Interviewer: The surface this nanobody is modelled to cover is a patch of strands and adjoining loops on a T9SS type A sorting domain-containing protein from an Ignavibacteriales bacterium.

The target sequence is: MFNSSTIIEYALLKEGVVTLNLYDITGRLVKQLVNEQKPMGRHKTTIESGNLASGVYIYSLRVDDININKKLVILK

The starting nanobody is: QVQLVESGGGLVQSGDSLRLSCTASGRFFRFVLMGWYRQAPGKRRELVADITGGGSTNYADSVKGRFTISRDNTKDTVYLQMNSLKPEDTAVYYCNALSFEDLKTYWGKGTQVTVSS

Predicted complex (target, then binder):
Amino acid sequence: MFNSSTIIEYALLKEGVVTLNLYDITGRLVKQLVNEQKPMGRHKTTIESGNLASGVYIYSLRVDDININKKLVILK
Amino acid sequence: QVQLVESGGGLVQSGDSLRLSCTASGRFFRFVLMGWYRQAPGKRRELVADITGGGSTNYADSVKGRFTISRDNTKDTVYLQMNSLKPEDTAVYYCNALSFEDLKTYWGKGTQVTVSS
Repeated sequence: MFNSSTIIEYALLKEGVVTLNLYDITGRLVKQLVNEQKPMGRHKTTIESGNLASGVYIYSLRVDDININKKLVILK
Repeated sequence: QVQLVESGGGLVQSGDSLRLSCTASGRFFRFVLMGWYRQAPGKRRELVADITGGGSTNYADSVKGRFTISRDNTKDTVYLQMNSLKPEDTAVYYCNALSFEDLKTYWGKGTQVTVSS
């Protein structure tokens, strides 16, 4: 069985509630990776691909009104 | 170009209900996520509720049980039913939408909700 992972790193300028969600191309929530208060500083979150089908995903990082969205391609 | 237009805000009494709506217009029709944020004077803008294209909902703890988010994908419209309003719900409410096609997050201009005691 082949497994891979993707590391998402982000930095907070002040403490805040962080939401990091993974969506598929249809807009369905596939996985909520982070939903908790985080202190100021650098943070890392790992997306494990073992339970994910090959394809294109979007991850969305939200802190207060800041929203960062990126495409994630999983190949197996 | 995507534009988000909010409506339904106003001045109400404590305990009243309001229903906000927000319609997206333009040629981008697949919104991964639509929702509502609010900002009270002197406070940070905070998430109130959001809903995915698949219908999964998320609510801030402060509004659970009182607010209900829903979505009409055929009209690209998101609704926020706000029941049992409290003075602390007073804020400008902003519609928000994440487009799959361009990965951009769009914001409306906001609608004022004022709850007097």

How should I read what follows?

Designer: Every structure and binding effect here is computed, not measured in a laboratory. Numbering runs sequentially along each chain, with no antibody scheme. Mutations are always in the binder, and each variant is compared with the working design, the best so far. The starting nanobody has no reliably predicted position on the target.

Interviewer: Is binding better after Thr52→Ala/Leu98→Trp, or not?

Designer: Better, the model says, and this becomes the working design. The binder now settles into place, with Ala52 in CDR2 against the target's Tyr23 and Gly27, and Trp98 in CDR3 against its Ile58 and Asn69. A broad ring plausibly suits those strands, but neither mutation is isolated.

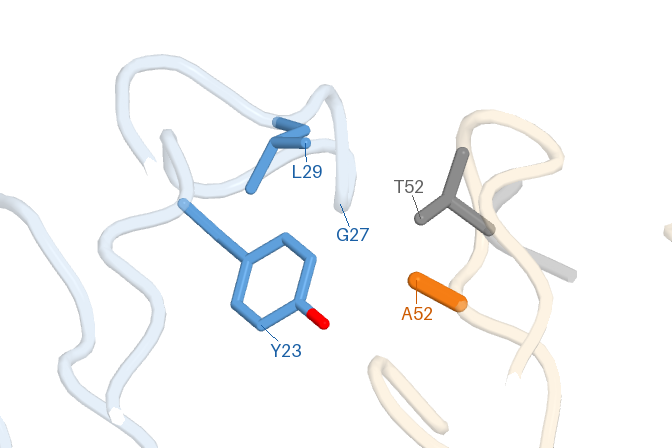
Thr52→Ala near the target's Tyr23, Gly27 and Leu29, with the old side chain gray, the new one orange and target residues blue. The close-ups each come from a single predicted structure, whose polar contacts are dashed; some don't hold up in repeat predictions, and the text doesn't count them.

Interviewer: If we introduce Val32→Ile/Asn58→Glu, should we expect improvement?

Designer: Yes, improvement is expected, and both carry forward. In CDR1, the longer Ile32 keeps valine's contact with the target's Ile58 and also reaches Gly27. In CDR2, Glu58 forms a salt bridge with the target's Arg62, which asparagine only grazed. Either could be responsible.

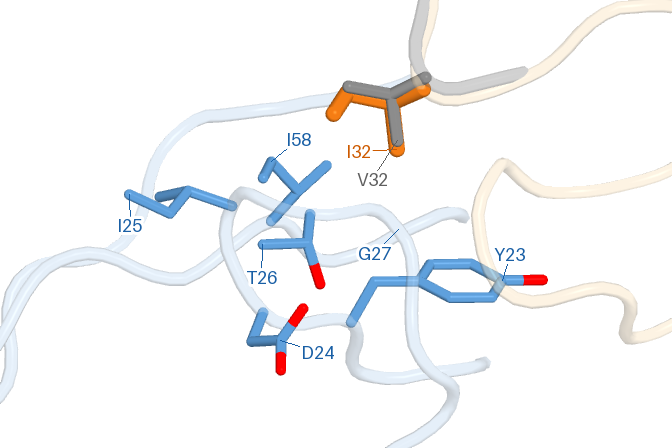
Val32→Ile beside the target's Tyr23, Gly27 and Ile58.

Interviewer: Does Leu33→Val improve or worsen binding?

Designer: It improves predicted binding greatly, and we keep it. Both side chains rest on the target's Tyr23, so the shorter valine may let the surrounding surface seat better. Trp98 now reaches Tyr23 too, and framework Arg45 gains a salt bridge with the target's Asp65, though binder Tyr37 loses a hydrogen bond to Arg62.

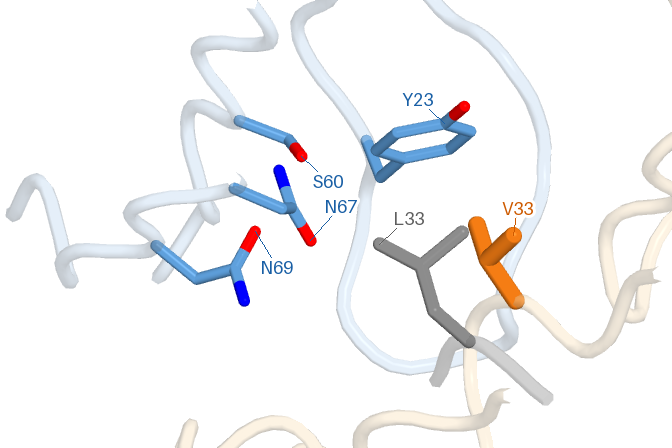
Leu33→Val with the target's Tyr23, Ser60, Asn67 and Asn69.

Interviewer: Is the effect of Val33→Ala/Ala52→Arg on affinity positive, negative or null?

Designer: Strongly negative, as predicted. Alanine seems too short to hold the target's Tyr23 as valine did. Arg52 keeps that contact and adds a hydrogen bond, but brings positive charge near the target's Arg62. CDR2 also loses contacts with the target's Gly27 and Leu29.

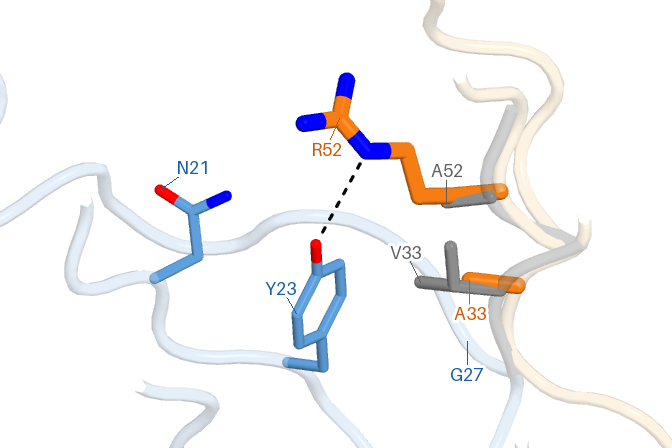
Val33→Ala/Ala52→Arg near the target's Asn21, Tyr23 and Gly27.

Interviewer: Is binding better after Gly53→Leu/Lys104→Leu?

Designer: Not better; the prediction is essentially unchanged, so neither is kept. Position 53 only brushes the target's Thr26 and Gly27 either way, and position 104 in CDR3 has no lasting contact.

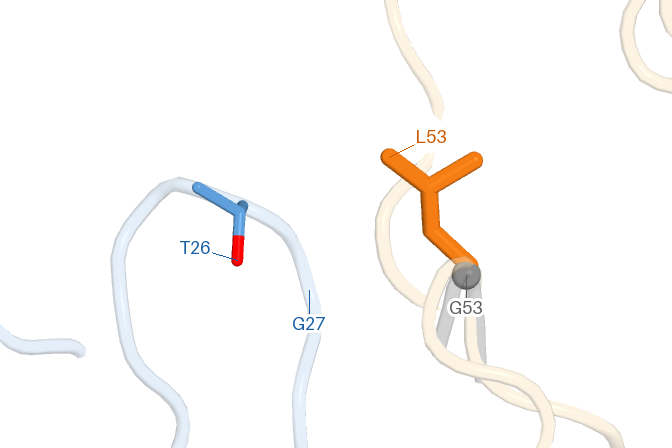
Gly53→Leu beside the target's Thr26 and Gly27.

Interviewer: Should we expect improvement from Gly53→Arg/Gly54→Ala/Trp98→Gly/Phe100→Leu?

Designer: No, expect a decline. Trp98 lay across the target's Tyr23, Ile58, Ser60 and Asn69 and hydrogen-bonded to Asn67; glycine gives up nearly all of that. Phe100 covered the target's Ile25, Val56, Ile58 and Lys71, while leucine retains only Ile58. Arg53 hardly engages, and Ala54 adds contact with the target's Arg28. Lost CDR3 packing is the likeliest cause.

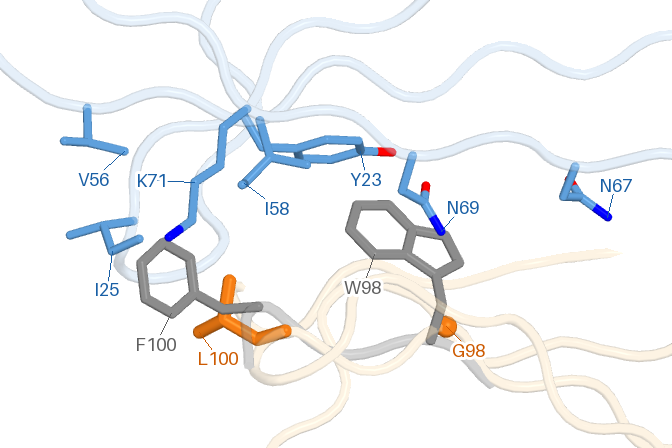
Trp98→Gly/Phe100→Leu over the target's Tyr23, Ile25, Ile58 and Asn69.

Interviewer: Does Phe100→Glu/Leu103→Ser improve or worsen binding?

Designer: It worsens it sharply in the model, which can no longer place the binder with confidence. Leu103 lay against the target's Ile58, Asn69 and Lys70, with a backbone hydrogen bond to Asn69. Making both it and Phe100 polar probably strips the nonpolar cover from Ile58.

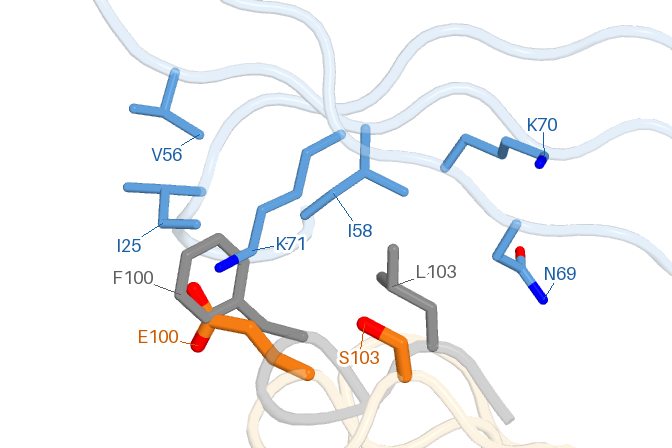
Phe100→Glu/Leu103→Ser with the target's Ile25, Ile58, Asn69 and Lys71.

Interviewer: Is Ile32→Tyr/Gly53→Leu positive, negative or null for affinity?

Designer: Negative, by prediction. Tyr32 keeps isoleucine's contacts and adds packing and a hydrogen bond at the target's Ile25, while Leu53 meets Gly27. Yet Ala52 comes off the target's Tyr23. Since Leu53 looked neutral earlier, I suspect the bulky tyrosine, though the contacts alone don't explain the drop.

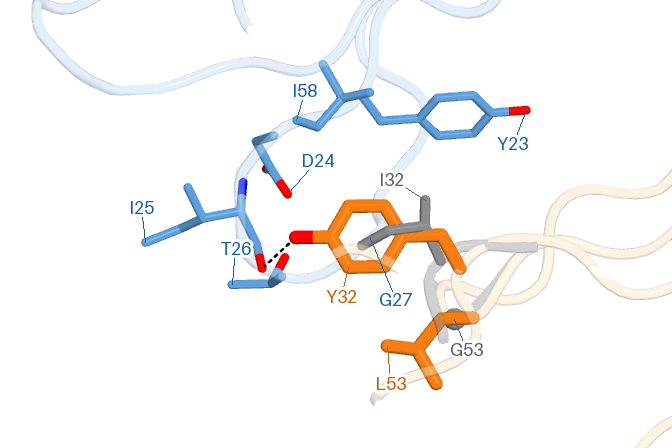
Ile32→Tyr/Gly53→Leu beside the target's Tyr23, Ile25, Gly27 and Ile58.

Interviewer: Is binding better after Asp50→Gln/Phe100→Asn, or not?

Designer: It's predicted to be worse. Gln50 in CDR2 hydrogen-bonds to the target's Arg62, which aspartate scarcely reached, and Asn100 to the backbone of the target's Ile25. Those bonds apparently don't repay the loss of phenylalanine's packing.

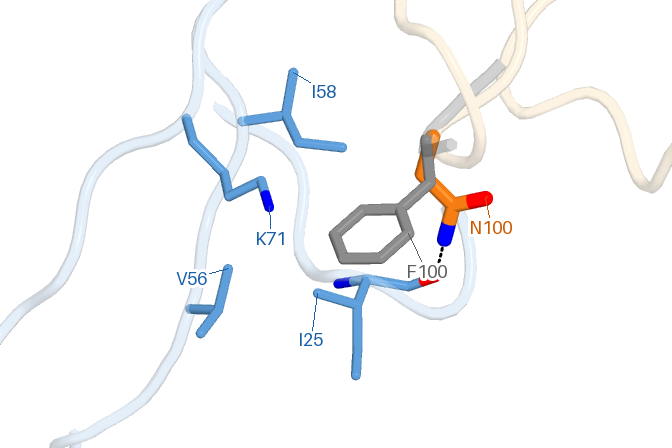
Phe100→Asn with the target's Ile25, Val56, Ile58 and Lys71.

Interviewer: If we introduce Ser56→Asp/Phe100→His, should the binder improve?

Designer: No, a decline is expected. Asp56 in CDR2 touches the target's Leu29 just as serine did. His100 holds the target's Ile25 and Ile58 but lets go of Val56 and Lys71. A more polar ring may suit this greasy patch poorly, although the aspartate could contribute.

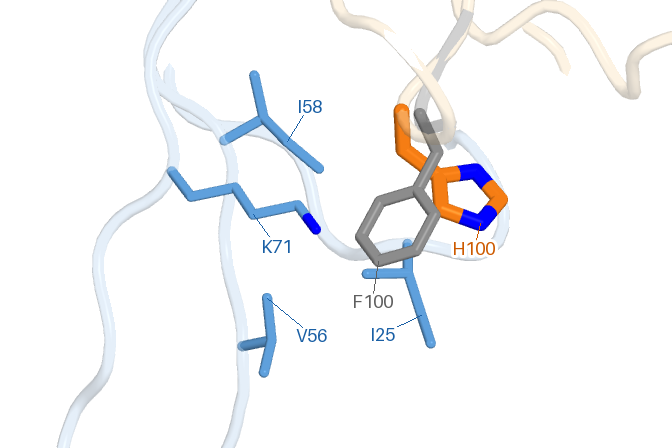
Phe100→His facing the target's Ile25, Val56, Ile58 and Lys71.

Interviewer: Can you tell me what Ile32→Thr/Glu58→Gly/Trp98→Gln/Leu103→Gly does to binding?

Designer: It worsens the prediction severely, leaving no dependable binding position. The nonpolar side chains at 32, 98 and 103 all met the target's Ile58, and they go together with the salt bridge to its Arg62. The blame can't be divided.

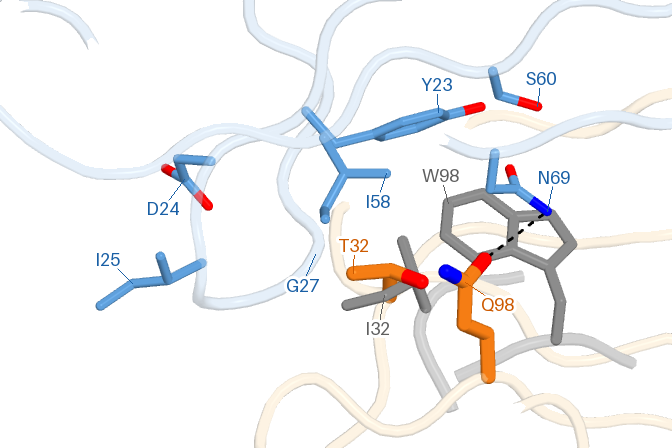
Ile32→Thr/Trp98→Gln near the target's Tyr23, Ile58, Ser60 and Asn69.

Interviewer: Is the effect of Ile32→Tyr/Leu103→Ile positive, negative or null?

Designer: Very negative, in the model. This time Tyr32 finds no stable contact. Ile103 keeps the backbone bond to the target's Asn69 but trades Ile58 and Lys70 for Lys71, and binder Arg45 loses its salt bridge. Shape may matter at 103 as well as greasiness, though the tyrosine confounds that.

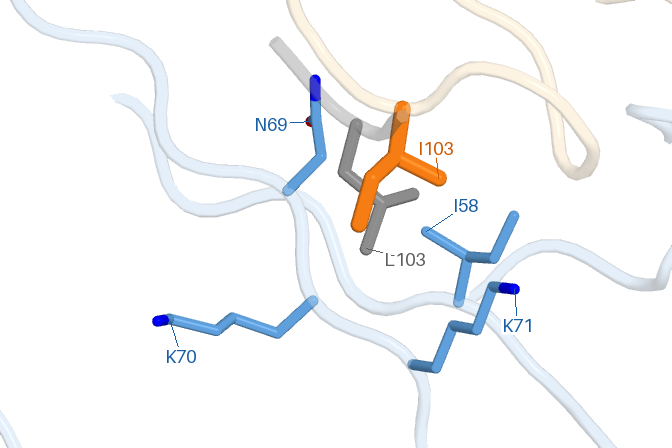
Leu103→Ile with the target's Ile58, Asn69, Lys70 and Lys71.

Interviewer: Is binding better after Gly53→Ala/Gly54→Ala/Glu58→Asn/Phe100→Leu?

Designer: Not better; it's computed to be about the same, and the working design stays. Ala53 hardly engages, Ala54 reaches the target's Arg28, and Asn58 gives up the salt bridge. Leu100 still covers the target's Ile25 and Ile58. So the bridge looks dispensable and leucine tolerable here, unless gains mask losses.

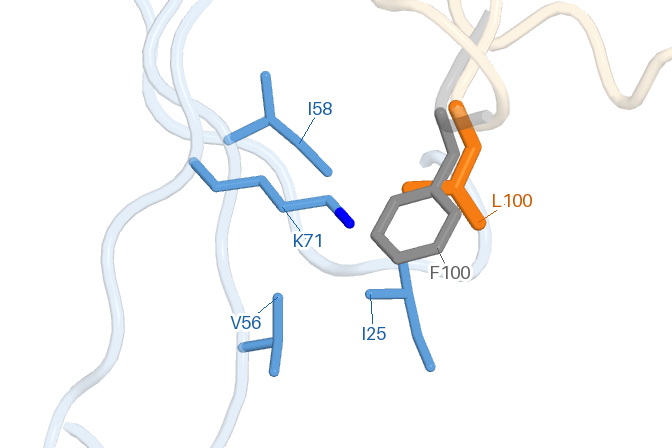
Phe100→Leu against the target's Ile25, Val56, Ile58 and Lys71.

Interviewer: Should we expect improvement with Ile32→Val/Leu103→Asn?

Designer: No, expect a steep decline. Val32 keeps the target's Ile58 but loses Tyr23 and Gly27, and Asn103 merely skims Asn69. Binder Val33 and Arg45 lose their partners too, suggesting that the wider interface loosens as this packing goes.

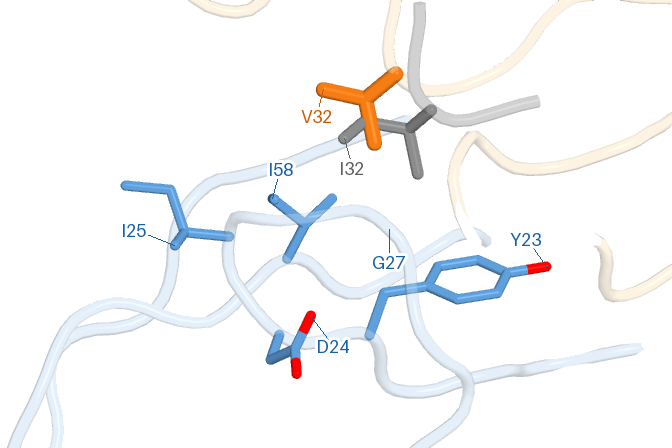
Ile32→Val near the target's Tyr23, Gly27 and Ile58.

Interviewer: Does Gly54→Ala alone improve or worsen binding?

Designer: Neither; it looks neutral in the prediction and isn't adopted. The backbone hydrogen bond to the target's Gly27 survives, and the added methyl touches Arg28. There is room for it, with no evident benefit on its own.

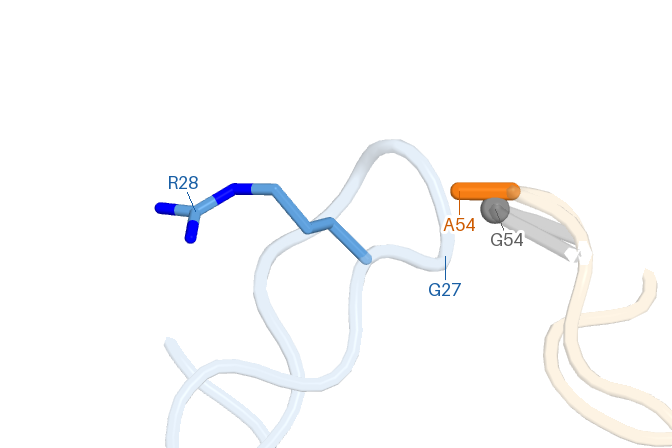
Gly54→Ala beside the target's Gly27 and Arg28.

Interviewer: Is Gly53→Leu/Gly54→Ala/Glu58→Asn/Ser99→Ala positive, negative or null?

Designer: Positive, as modelled, and this becomes the working design. Leu53 now rests on the target's Gly27 and Ala54 on Arg28, while binder Arg30 gains a hydrogen bond to the backbone of Ile25. Asn58 drops the salt bridge, and position 99 in CDR3 stays clear of the target. A snugger fit around the target's loop may explain it, but no single mutation earns the credit.

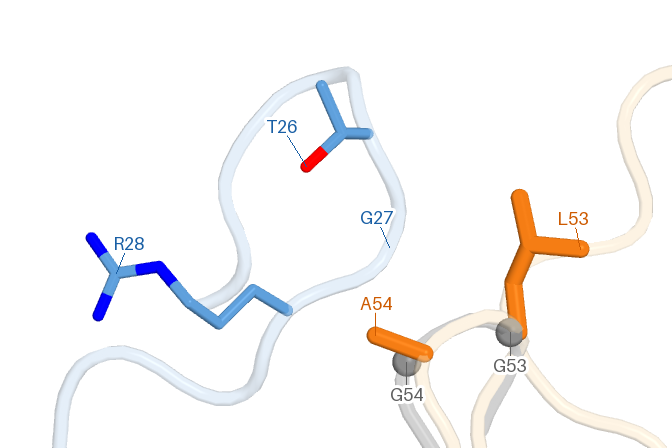
Gly53→Leu/Gly54→Ala along the target's Thr26, Gly27 and Arg28.

Interviewer: Is binding better after Leu53→Gly/Ala54→Gln/Trp98→Leu/Phe100→Leu, or not?

Designer: It's much worse in the prediction. Of tryptophan's partners, Leu98 keeps only the target's Asn69, and Leu100 just grazes Ile25 and Ile58. Gly53 takes over the backbone bond to the target's Gly27 and Gln54 bonds to Thr26, but that apparently can't compensate for shrinking both aromatic residues.

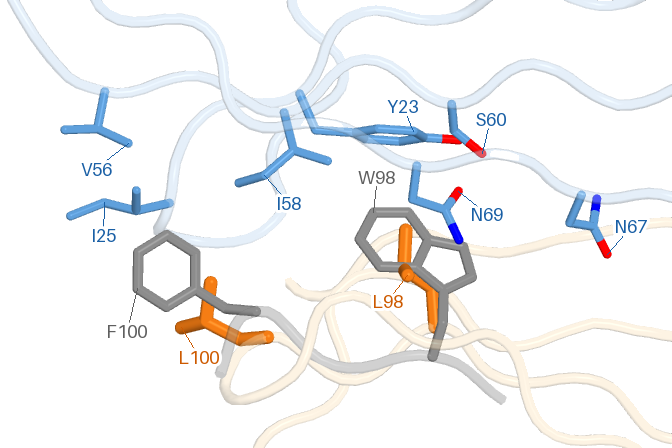
Trp98→Leu/Phe100→Leu over the target's Tyr23, Ile25, Ile58 and Asn69.

Interviewer: If we introduce Phe100→Glu/Leu103→Trp, should we expect a gain?

Designer: No, expect a large decline, with the binder's placement becoming uncertain. Glutamate puts a charge where phenylalanine covered the target's Ile25 and Ile58. Tryptophan may be too big for leucine's spot, but the pair can't be separated.

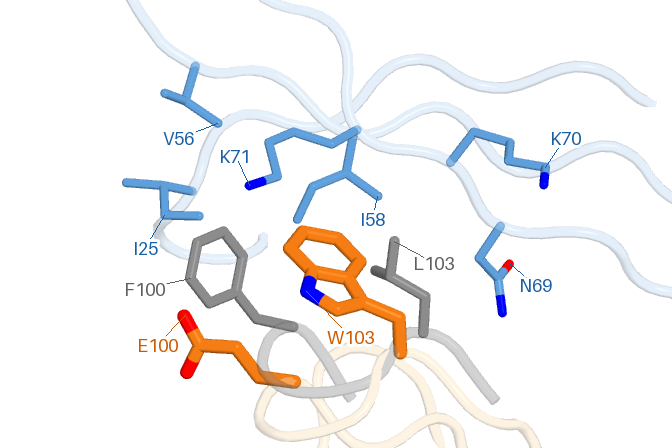
Phe100→Glu/Leu103→Trp with the target's Ile25, Ile58, Asn69 and Lys71.

Interviewer: Does Leu103→Gln/Thr105→Gln improve or worsen binding?

Designer: It worsens predicted binding greatly. Gln105 in CDR3 keeps threonine's bond to the backbone of the target's Asn67 and adds another to that residue. But Gln103 leaves the target's Ile58, Asn69 and Lys70 for Lys71, and binder Tyr37 and Arg45 come off Asp65. Losing leucine is the likelier cause.

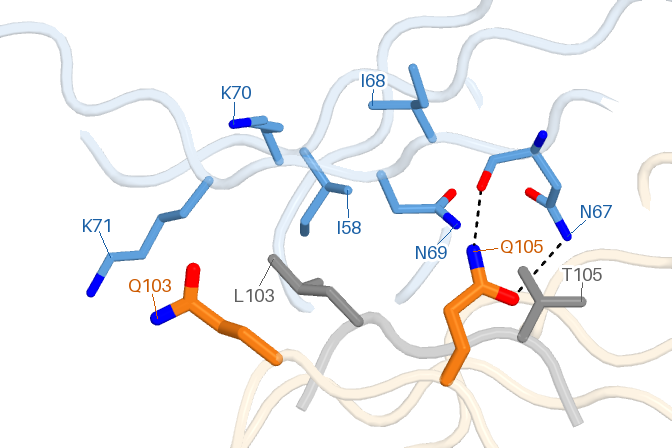
Leu103→Gln/Thr105→Gln with the target's Ile58, Asn67, Asn69 and Lys71.

Interviewer: Which design comes out best overall?

Designer: The one carrying Val32→Ile/Leu33→Val/Thr52→Ala/Gly53→Leu/Gly54→Ala/Leu98→Trp/Ser99→Ala, with position 58 back at asparagine. It is predicted to bind far better than the start, with a confidently modelled interface.

Its sequence is: QVQLVESGGGLVQSGDSLRLSCTASGRFFRFIVMGWYRQAPGKRRELVADIALAGSTNYADSVKGRFTISRDNTKDTVYLQMNSLKPEDTAVYYCNAWAFEDLKTYWGKGTQVTVSS

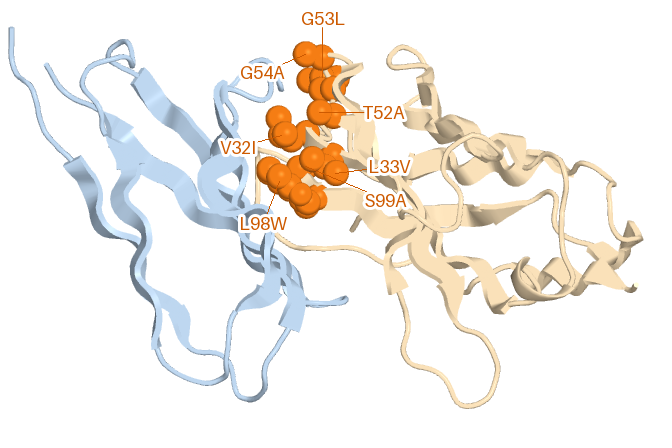
The final complex, with the target pale blue, the binder pale orange and side chains that differ from the start as orange spheres.

Interviewer: So what does this target want from a binder?

Designer: The predictions favor nonpolar cover for the target's Tyr23, Ile25 and Ile58. In CDR3, that means tryptophan at 98, phenylalanine at 100, where leucine is sometimes tolerated, and leucine at 103. Every variant replacing Leu103 fares far worse, though each carries other mutations too.

Around the target's Tyr23, they favor modest aliphatic side chains: isoleucine at 32, alanine at 52 and valine at 33, the clearest single gain. Leu53 and Ala54 fit the target's Gly27 and Arg28, with a benefit seen only in combination. Framework Arg45 pairs with the target's Asp65, whereas a salt bridge to its Arg62 seems optional.

The predictions argue against polar or charged residues at 100 and 103, tyrosine at 32, shrinking Trp98, and pairing alanine at 33 with arginine at 52. Above all, they disfavor giving up nonpolar packing to gain a hydrogen bond.